# Swapping side chains on a minibinder for a universal stress protein

The target is a universal stress protein from Glycomyces: MSGRSHSDSAIIVGVDGSAPSLGALDWAMQYAALTGAPVLAVRAWQVPFASGADATAVSATEFVKAMGRELEQAVHEAALEHPRVRVATLLTEGRPGRVLLERSGHSALLVVGNCRRGRLVGAVIGSVTRYCITHGHGPVVVVPGRQQSKPAA

The starting binder is an 80-residue miniprotein: SEFERFFKRIKKIFRKPEVEIIRFEEEEDDDGNKMIGVELKPKNGNEVVIVFFKEKGGREEFLKFLRGIKKLYKKKLKKK

Here is the predicted structure of the unmutated complex.
Amino acid sequence: MSGRSHSDSAIIVGVDGSAPSLGALDWAMQYAALTGAPVLAVRAWQVPFASGADATAVSATEFVKAMGRELEQAVHEAALEHPRVRVATLLTEGRPGRVLLERSGHSALLVVGNCRRGRLVGAVIGSVTRYCITHGHGPVVVVPGRQQSKPAA
Amino acid sequence: SEFERFFKRIKKIFRKPEVEIIRFEEEEDDDGNKMIGVELKPKNGNEVVIVFFKEKGGREEFLKFLRGIKKLYKKKLKKK
Repeated sequence: MSGRSHSDSAIIVGVDGSAPSLGALDWAMQYAALTGAPVLAVRAWQVPFASGADATAVSATEFVKAMGRELEQAVHEAALEHPRVRVATLLTEGRPGRVLLERSGHSALLVVGNCRRGRLVGAVIGSVTRYCITHGHGPVVVVPGRQQSKPAA
Repeated sequence: SEFERFFKRIKKIFRKPEVEIIRFEEEEDDDGNKMIGVELKPKNGNEVVIVFFKEKGGREEFLKFLRGIKKLYKKKLKKK
């Protein structure tokens, strides 16, 4: 059992552009600054629909490019506040929870945002967060925040 | 009970006032595994984090991680 590896304690943080996910990124960067661990900011995406292939394919390409620029911008801004933290981005297709877990493996810390602050059992935990908690191998850090700043419908 | 003894160990990690335990809960996932959540608030801040783990993943590993969280917030208090 390896407990000696110092660099395999990477921090995997899910970033989808929401305020909770940006808070999670900031928390991850702060933790990394104190521990020396590298950060991987991950955004998973899925094509919203499968019909209308020609128009949909062009829109999906621009959608993915926009997500990539947004992710890079968020990480760039976080890196300015934590210039000594090693941080990288990953934009990849897949279900967000599955992608995050696959990247975290057994030893990485997983950090995610949640739209409902301070609630545990009985609270509405986002599906990505619940998936990561129930299927993961280690602790998951959830950073609550305001995802949309609007009342529930 | 074993759950109460485990919770006492968690409370001992945060006995000093660097971090306050706001809530400590357990629930079952869809497969019957127990998930434990610990809601933590640093003494001098409003930032709240929730740490979850699945019990079968090892209680000692979770305690080790919580000690790391304590150290993080202890350092943040000294840097103000």

The site on the target includes a helical face around Trp27 and Tyr31, a strand from Val140 to Pro144, a loop from Arg117 to Val121, and a helix bearing Arg130 and Ile133. All structures and binding effects here are computed, not measured, and may be mistaken.

Each mutant is built on, and compared with, the best design so far: the incumbent. Swaps always refer to binder residues.

## 1. Arg23His and Glu39Ala

This pair is predicted to weaken binding. Binder Arg23 hydrogen-bonds to the target's Gly118 backbone and lies against Arg119 and Leu120, whereas the shorter histidine meets only Val121. Position 39 merely grazes target Leu120 either way, so the looser hold of residue 23 is the likelier cause.

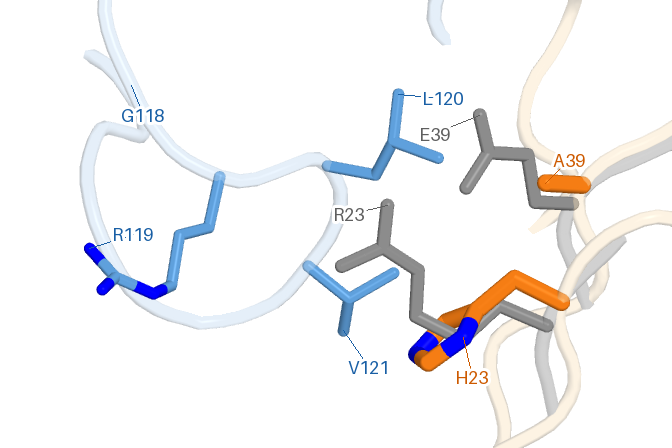
Arg23His and Glu39Ala near target Gly118 to Val121, with old side chains gray, new ones orange and target residues blue. Throughout, dashed lines are the polar contacts of just the one model drawn; only those that persist from model to model count as bonds in the text.

## 2. Glu27Ile and Lys54Asp

The mutant ranks about level with the incumbent. Ile27 gives up a salt bridge to target Arg130, and Asp54 drops a hydrogen bond to the target's Thr134 backbone. The binder shifts, and new contacts, including a backbone hydrogen bond from its Val49 to target Val142, may compensate.

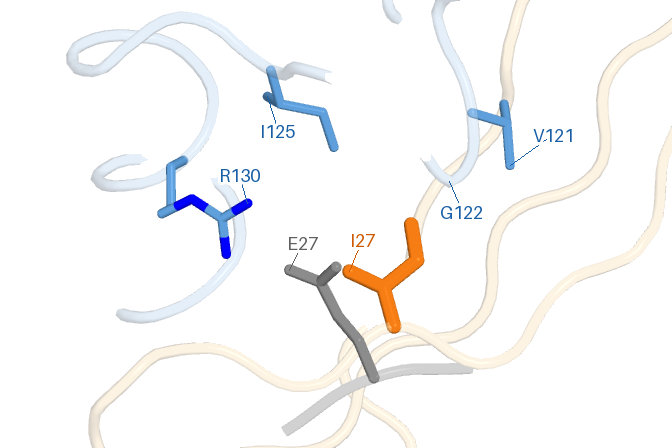
Glu27Ile near target Val121, Ile125 and Arg130.

## 3. Ile50Thr and Gly68Lys

These swaps are expected to enhance affinity. Thr50, on the binder's third strand, keeps the backbone hydrogen bond to target Val142 but sheds isoleucine's packing against Leu120 and Pro144. On the second helix, Lys68 rests against target Tyr31, which glycine hardly reached. Lysine's long carbon chain suits an aromatic face, and it may also steady the helix, though neither swap is tested alone. Both carry forward.

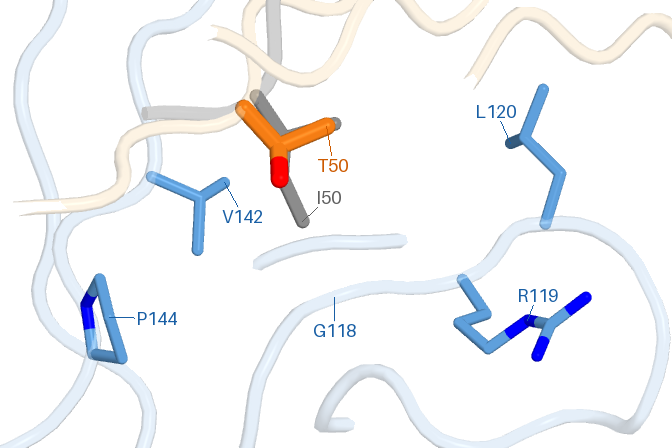
Ile50Thr near target Leu120, Val142 and Pro144.

## 4. Arg23Ala, Glu26Arg and Val48Ala

The trio is computed to be unfavorable. Ala23 loses the packing against target Arg119, and Ala48 remains marginal. Arg26 gains a hydrogen bond to the target's Ala123 backbone, but the binder moves and its Phe62 leaves target Pro139. The new bond apparently cannot repay those losses.

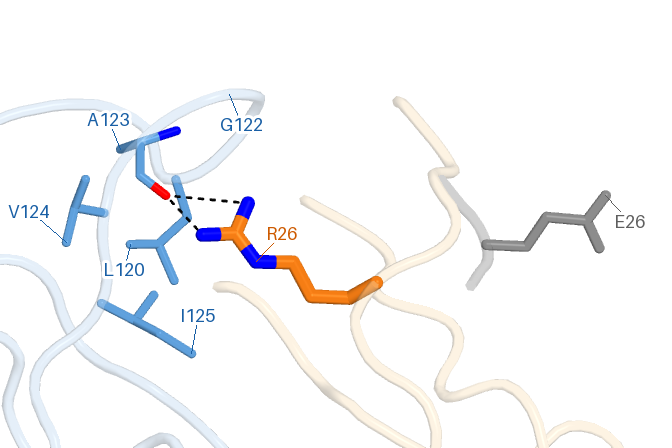
Glu26Arg near target Leu120 and Ala123, with the old binder laid onto the new pose.

## 5. Glu25Asp and Glu39Trp

Together these are predicted to impair binding. Binder Glu25 lies along target Arg119 and Leu120 and hydrogen-bonds to the latter's backbone; aspartate, one carbon shorter, makes no lasting contact. Trp39 settles against target Val121 and Gly122 but forfeits the salt bridge that Glu39 forms with Arg117 in this incumbent. Bulk seems a poor replacement for reach and charge.

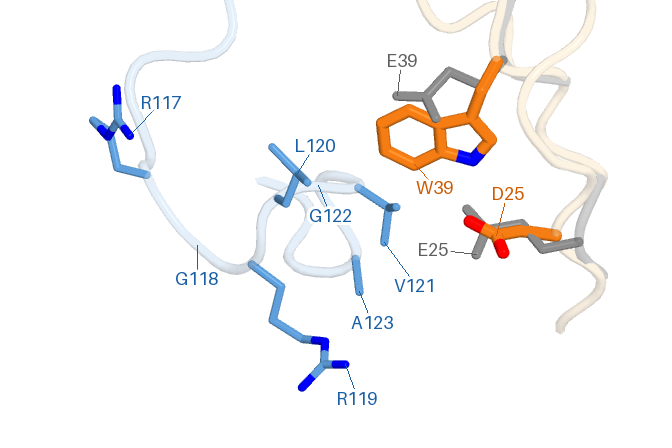
Glu39Trp and Glu25Asp beside the target loop from Arg117 to Ala123.

## 6. Asn33Leu, Asn46Asp and Val49Ile

This combination is predicted to strengthen binding. Positions 33 and 46 have no steady target contact before or after. On the third strand, Val49 only brushes the target, while isoleucine packs against its Trp27 and Val141. An extra carbon filling a hydrophobic gap is a plausible explanation, though it is not isolated. All three swaps join the incumbent.

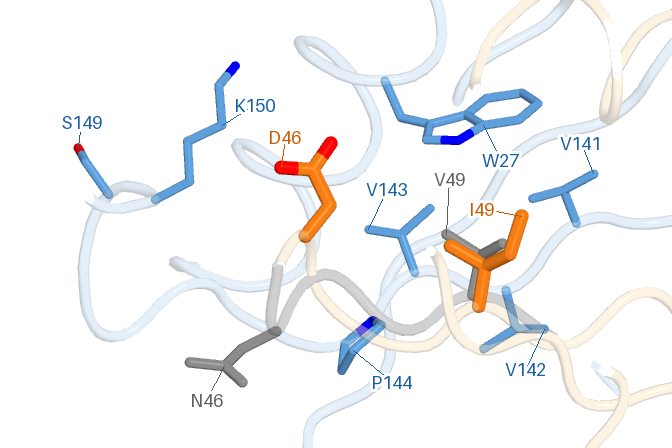
Val49Ile and Asn46Asp, with target Trp27 and Val141 to Pro144.

## 7. Glu26Tyr, Asp46Leu and Phe52Met

The mutant ranks lower. Binder Phe52 nestles among target Gly118, Leu120, Ile125, Ile133 and Val142. Methionine keeps the backbone hydrogen bond to target Val140 but loses Gly118 and Leu120, suggesting that a broad ring fills this space better. Tyr26 finds no partner, while Leu46 picks up target Gln30.

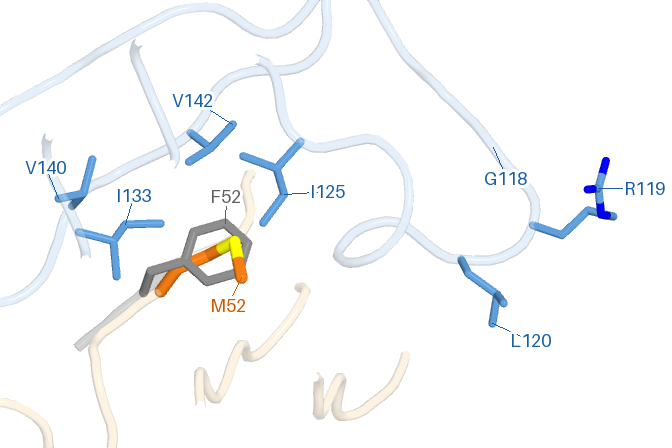
Phe52Met among target Leu120, Ile125, Ile133 and Val142.

## 8. Asp29Thr, Glu61Ser and Lys76Arg

These changes are expected to reduce affinity. Arg76 leans on target Leu34 in place of lysine's hydrogen bond to Gln30, while Thr29 and Ser61 only skim the target. Binder Val48 and Lys71 also lose packing, so the cause is hard to place.

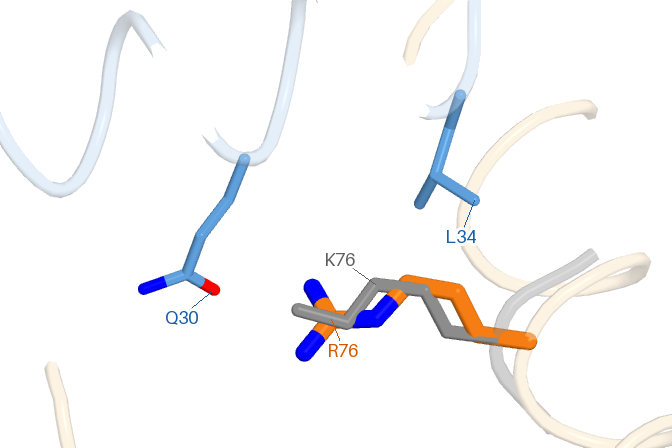
Lys76Arg near target Gln30 and Leu34, with the old binder laid onto the new pose.

## 9. Asp30Glu and Met35Lys

Predicted binding is essentially unchanged. Loop residue 30 stays off the target, and Lys35 only grazes target Ile133, where methionine packed. Binder Glu27 loses its bridge to target Arg130, perhaps offset by a new hydrogen bond from binder Thr50 to the target's Gly118 backbone.

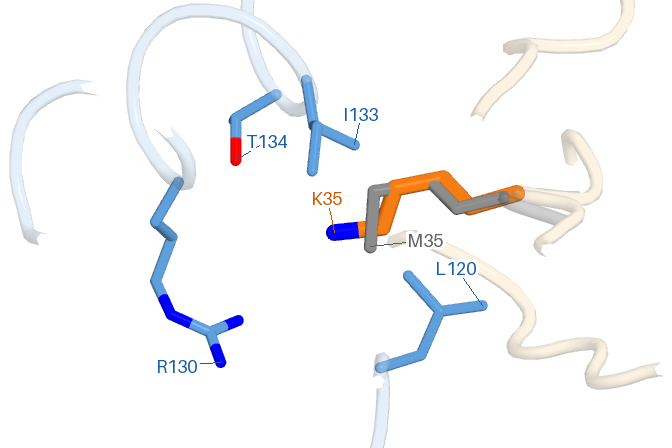
Met35Lys near target Leu120, Arg130 and Ile133.

## 10. Glu39Met and Lys68Phe

The pair is computed to be unfavorable. Phe68 keeps contact with target Tyr31 and adds Thr35, but uncharged Met39 cannot form the salt bridge to target Arg117. The binder shifts, and its Arg23 and Glu25 leave target Arg119. Losses at the loop seem to outweigh gains at the helix.

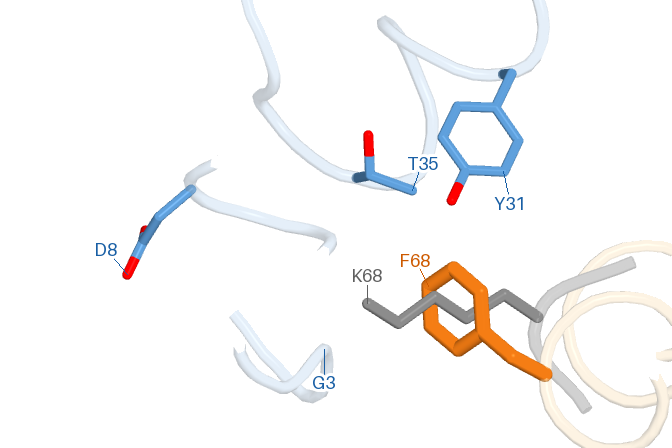
Lys68Phe near target Tyr31 and Thr35.

## 11. Asp29Thr, Asp30Glu and Lys76Arg

The ranking hardly moves. Positions 29 and 30 make no steady contact, and this time Arg76 preserves the hydrogen bond to target Gln30. Arginine can apparently serve here, which casts suspicion on Glu61Ser in mutant 8 without proving it responsible.

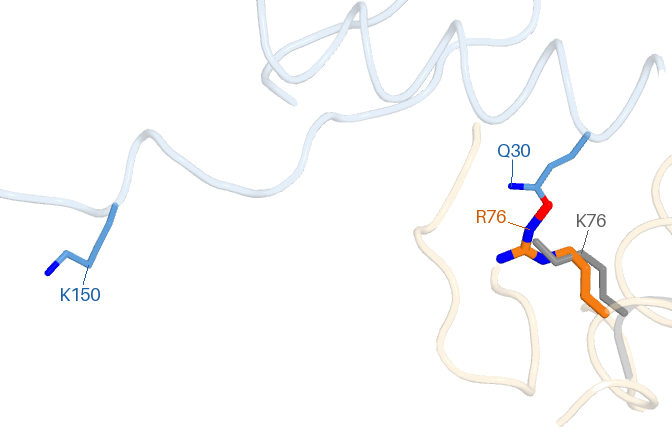
Lys76Arg near target Gln30.

## 12. Asp30Glu, Met35Lys and Pro42Arg

This set is predicted to weaken binding. Lys35 moves from target Ile133 to Leu120, and the bridge to target Arg130 again disappears. The only difference from mutant 9 is Pro42Arg, yet residue 42, like residue 30, stays off the target. Contacts do not explain the drop; proline may help shape the binder's second strand.

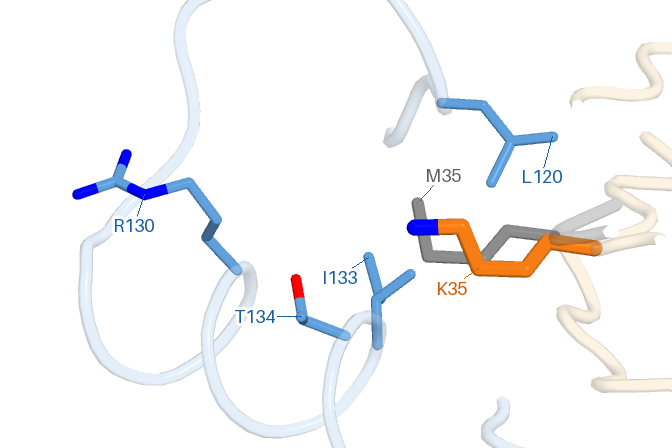
Met35Lys with target Leu120, Arg130, Ile133 and Thr134.

## 13. Glu25Gln, Phe52Met and Lys56Glu

The three swaps are expected to reduce affinity. Gln25 still touches target Leu120 but loses Arg119 and the hydrogen bonds to the loop backbone. Met52 retains most of the ring's contacts, except target Gly118, and Glu56 gives up only glancing ones. Since glutamine matches glutamate in length, charge may matter at position 25 too.

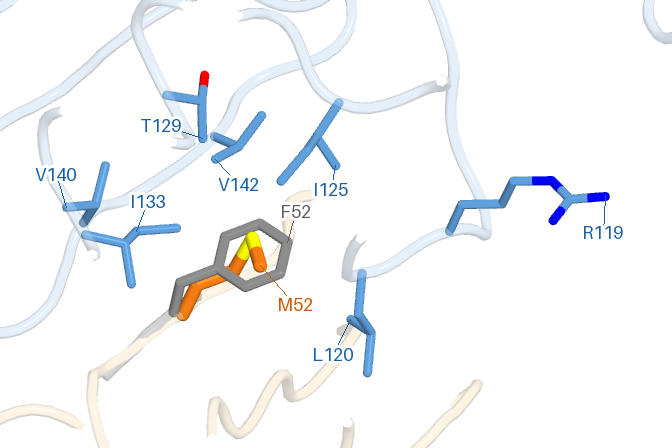
Phe52Met near target Leu120, Ile125, Ile133 and Val142.

## 14. Phe62Val and Lys75Ala

The computed effect is roughly neutral. Val62 no longer reaches target Pro139, and Ala75 loses a faint touch on target Leu34. Both contacts of the binder's second helix appear dispensable.

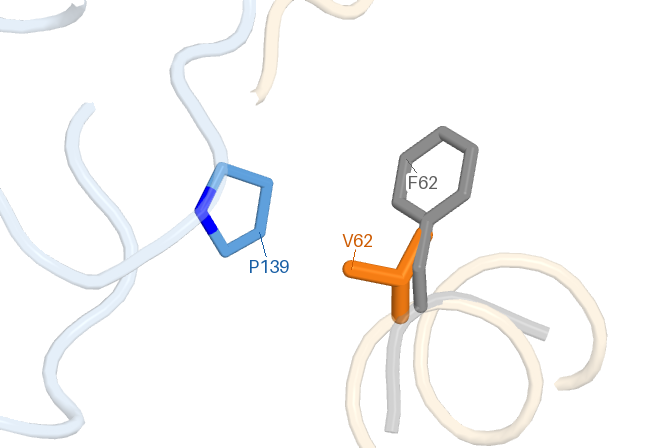
Phe62Val near target Pro139.

## 15. Asp30Glu and Val51Ile

This mutant ranks alongside the incumbent. Residue 30 again makes no contact. Binder Val51 packs against target Val141, whereas isoleucine only brushes that strand, so the extra carbon seems to find no gap to fill.

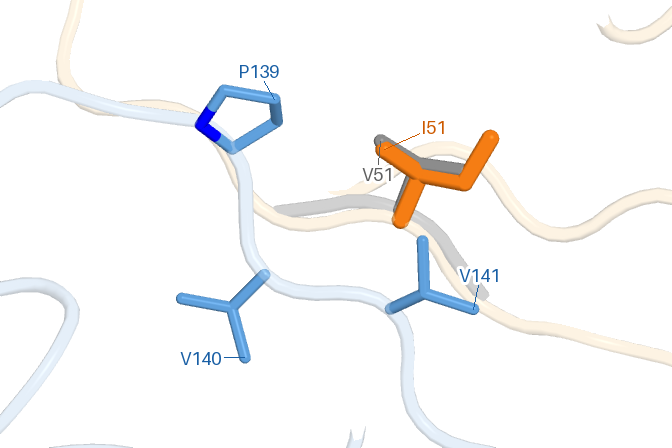
Val51Ile beside target Pro139, Val140 and Val141.

## 16. Glu25Asp, Val48Glu and Tyr73Gln

These swaps are predicted to impair binding. Asp25 holds target Val121 but releases Arg119 and Leu120. Glu48 loses valine's packing on target Arg117, and Gln73 loses tyrosine's hydrogen bond to target Trp27. Any of these could contribute, despite a new salt bridge from binder Glu47 to target Arg146.

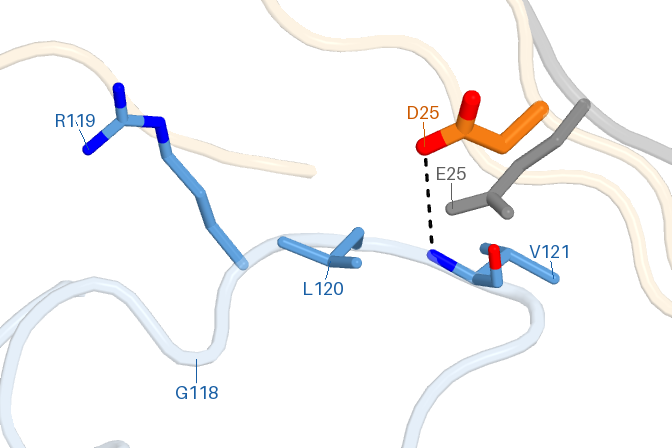
Glu25Asp beside target Gly118 to Val121.

## 17. Met35Lys and Val48Ala

Expected affinity stays about the same. Lys35 packs against target Leu120 and Ile133 but brings positive charge near Arg130, which again loses its bridge to binder Glu27. Ala48 only skims target Arg117. A new hydrogen bond from binder Lys56 to the target's Gly136 backbone may help balance the losses.

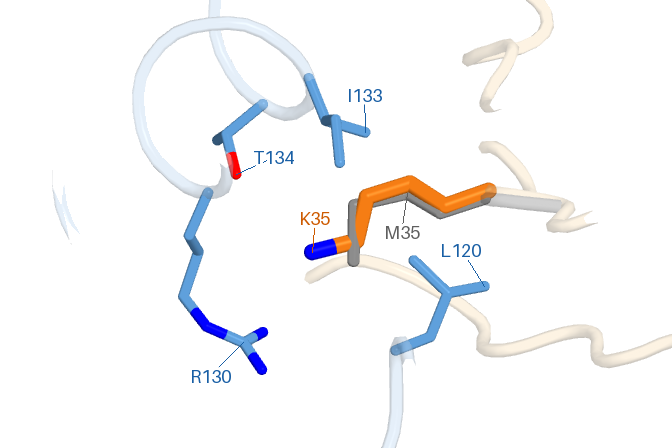
Met35Lys beside target Leu120, Arg130 and Ile133.

## What this target wants

The best design is mutant 6, carrying Asn33Leu, Asn46Asp, Val49Ile, Ile50Thr and Gly68Lys. It ranks far above the start, and its interface is predicted with confidence.

Its sequence is: SEFERFFKRIKKIFRKPEVEIIRFEEEEDDDGLKMIGVELKPKNGDEVITVFFKEKGGREEFLKFLRKIKKLYKKKLKKK

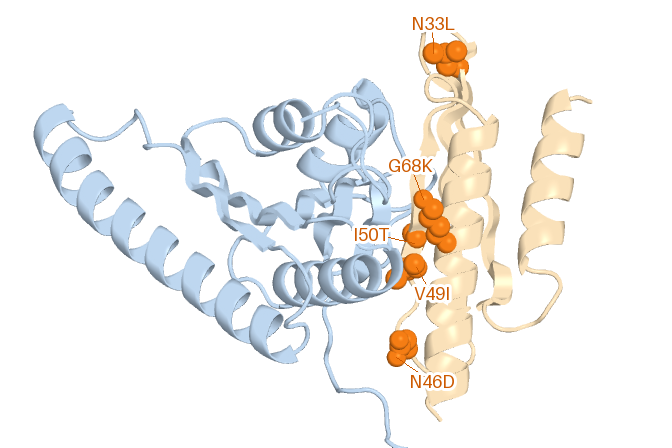
The final complex, with the target pale blue, the binder pale orange and side chains that differ from the start as orange spheres.

The predictions favor a binder strand paired with the target's, through backbone hydrogen bonds from binder positions 50 and 52 to target Val142 and Val140. They favor isoleucine at 49 against target Trp27 and Val141, and phenylalanine at 52 among target Leu120, Ile125 and Ile133. Threonine suffices at 50.

Along the target's helical face, the preferred design lays Phe65 and Lys68 against target Tyr31, with Tyr73 hydrogen-bonded to target Trp27. At the arginine-bearing loop, the models favor long charged side chains: binder Arg23, Glu25 and Glu39. Binder positions 30, 35, 62 and 75 look more forgiving, as does the bridge to target Arg130.

The predictions argue against shortening or neutralizing Glu25, replacing Arg23 or Glu39, putting methionine at 52, or putting arginine at 42. Because the swaps came in groups, these are patterns across mutants rather than measured contributions of single residues.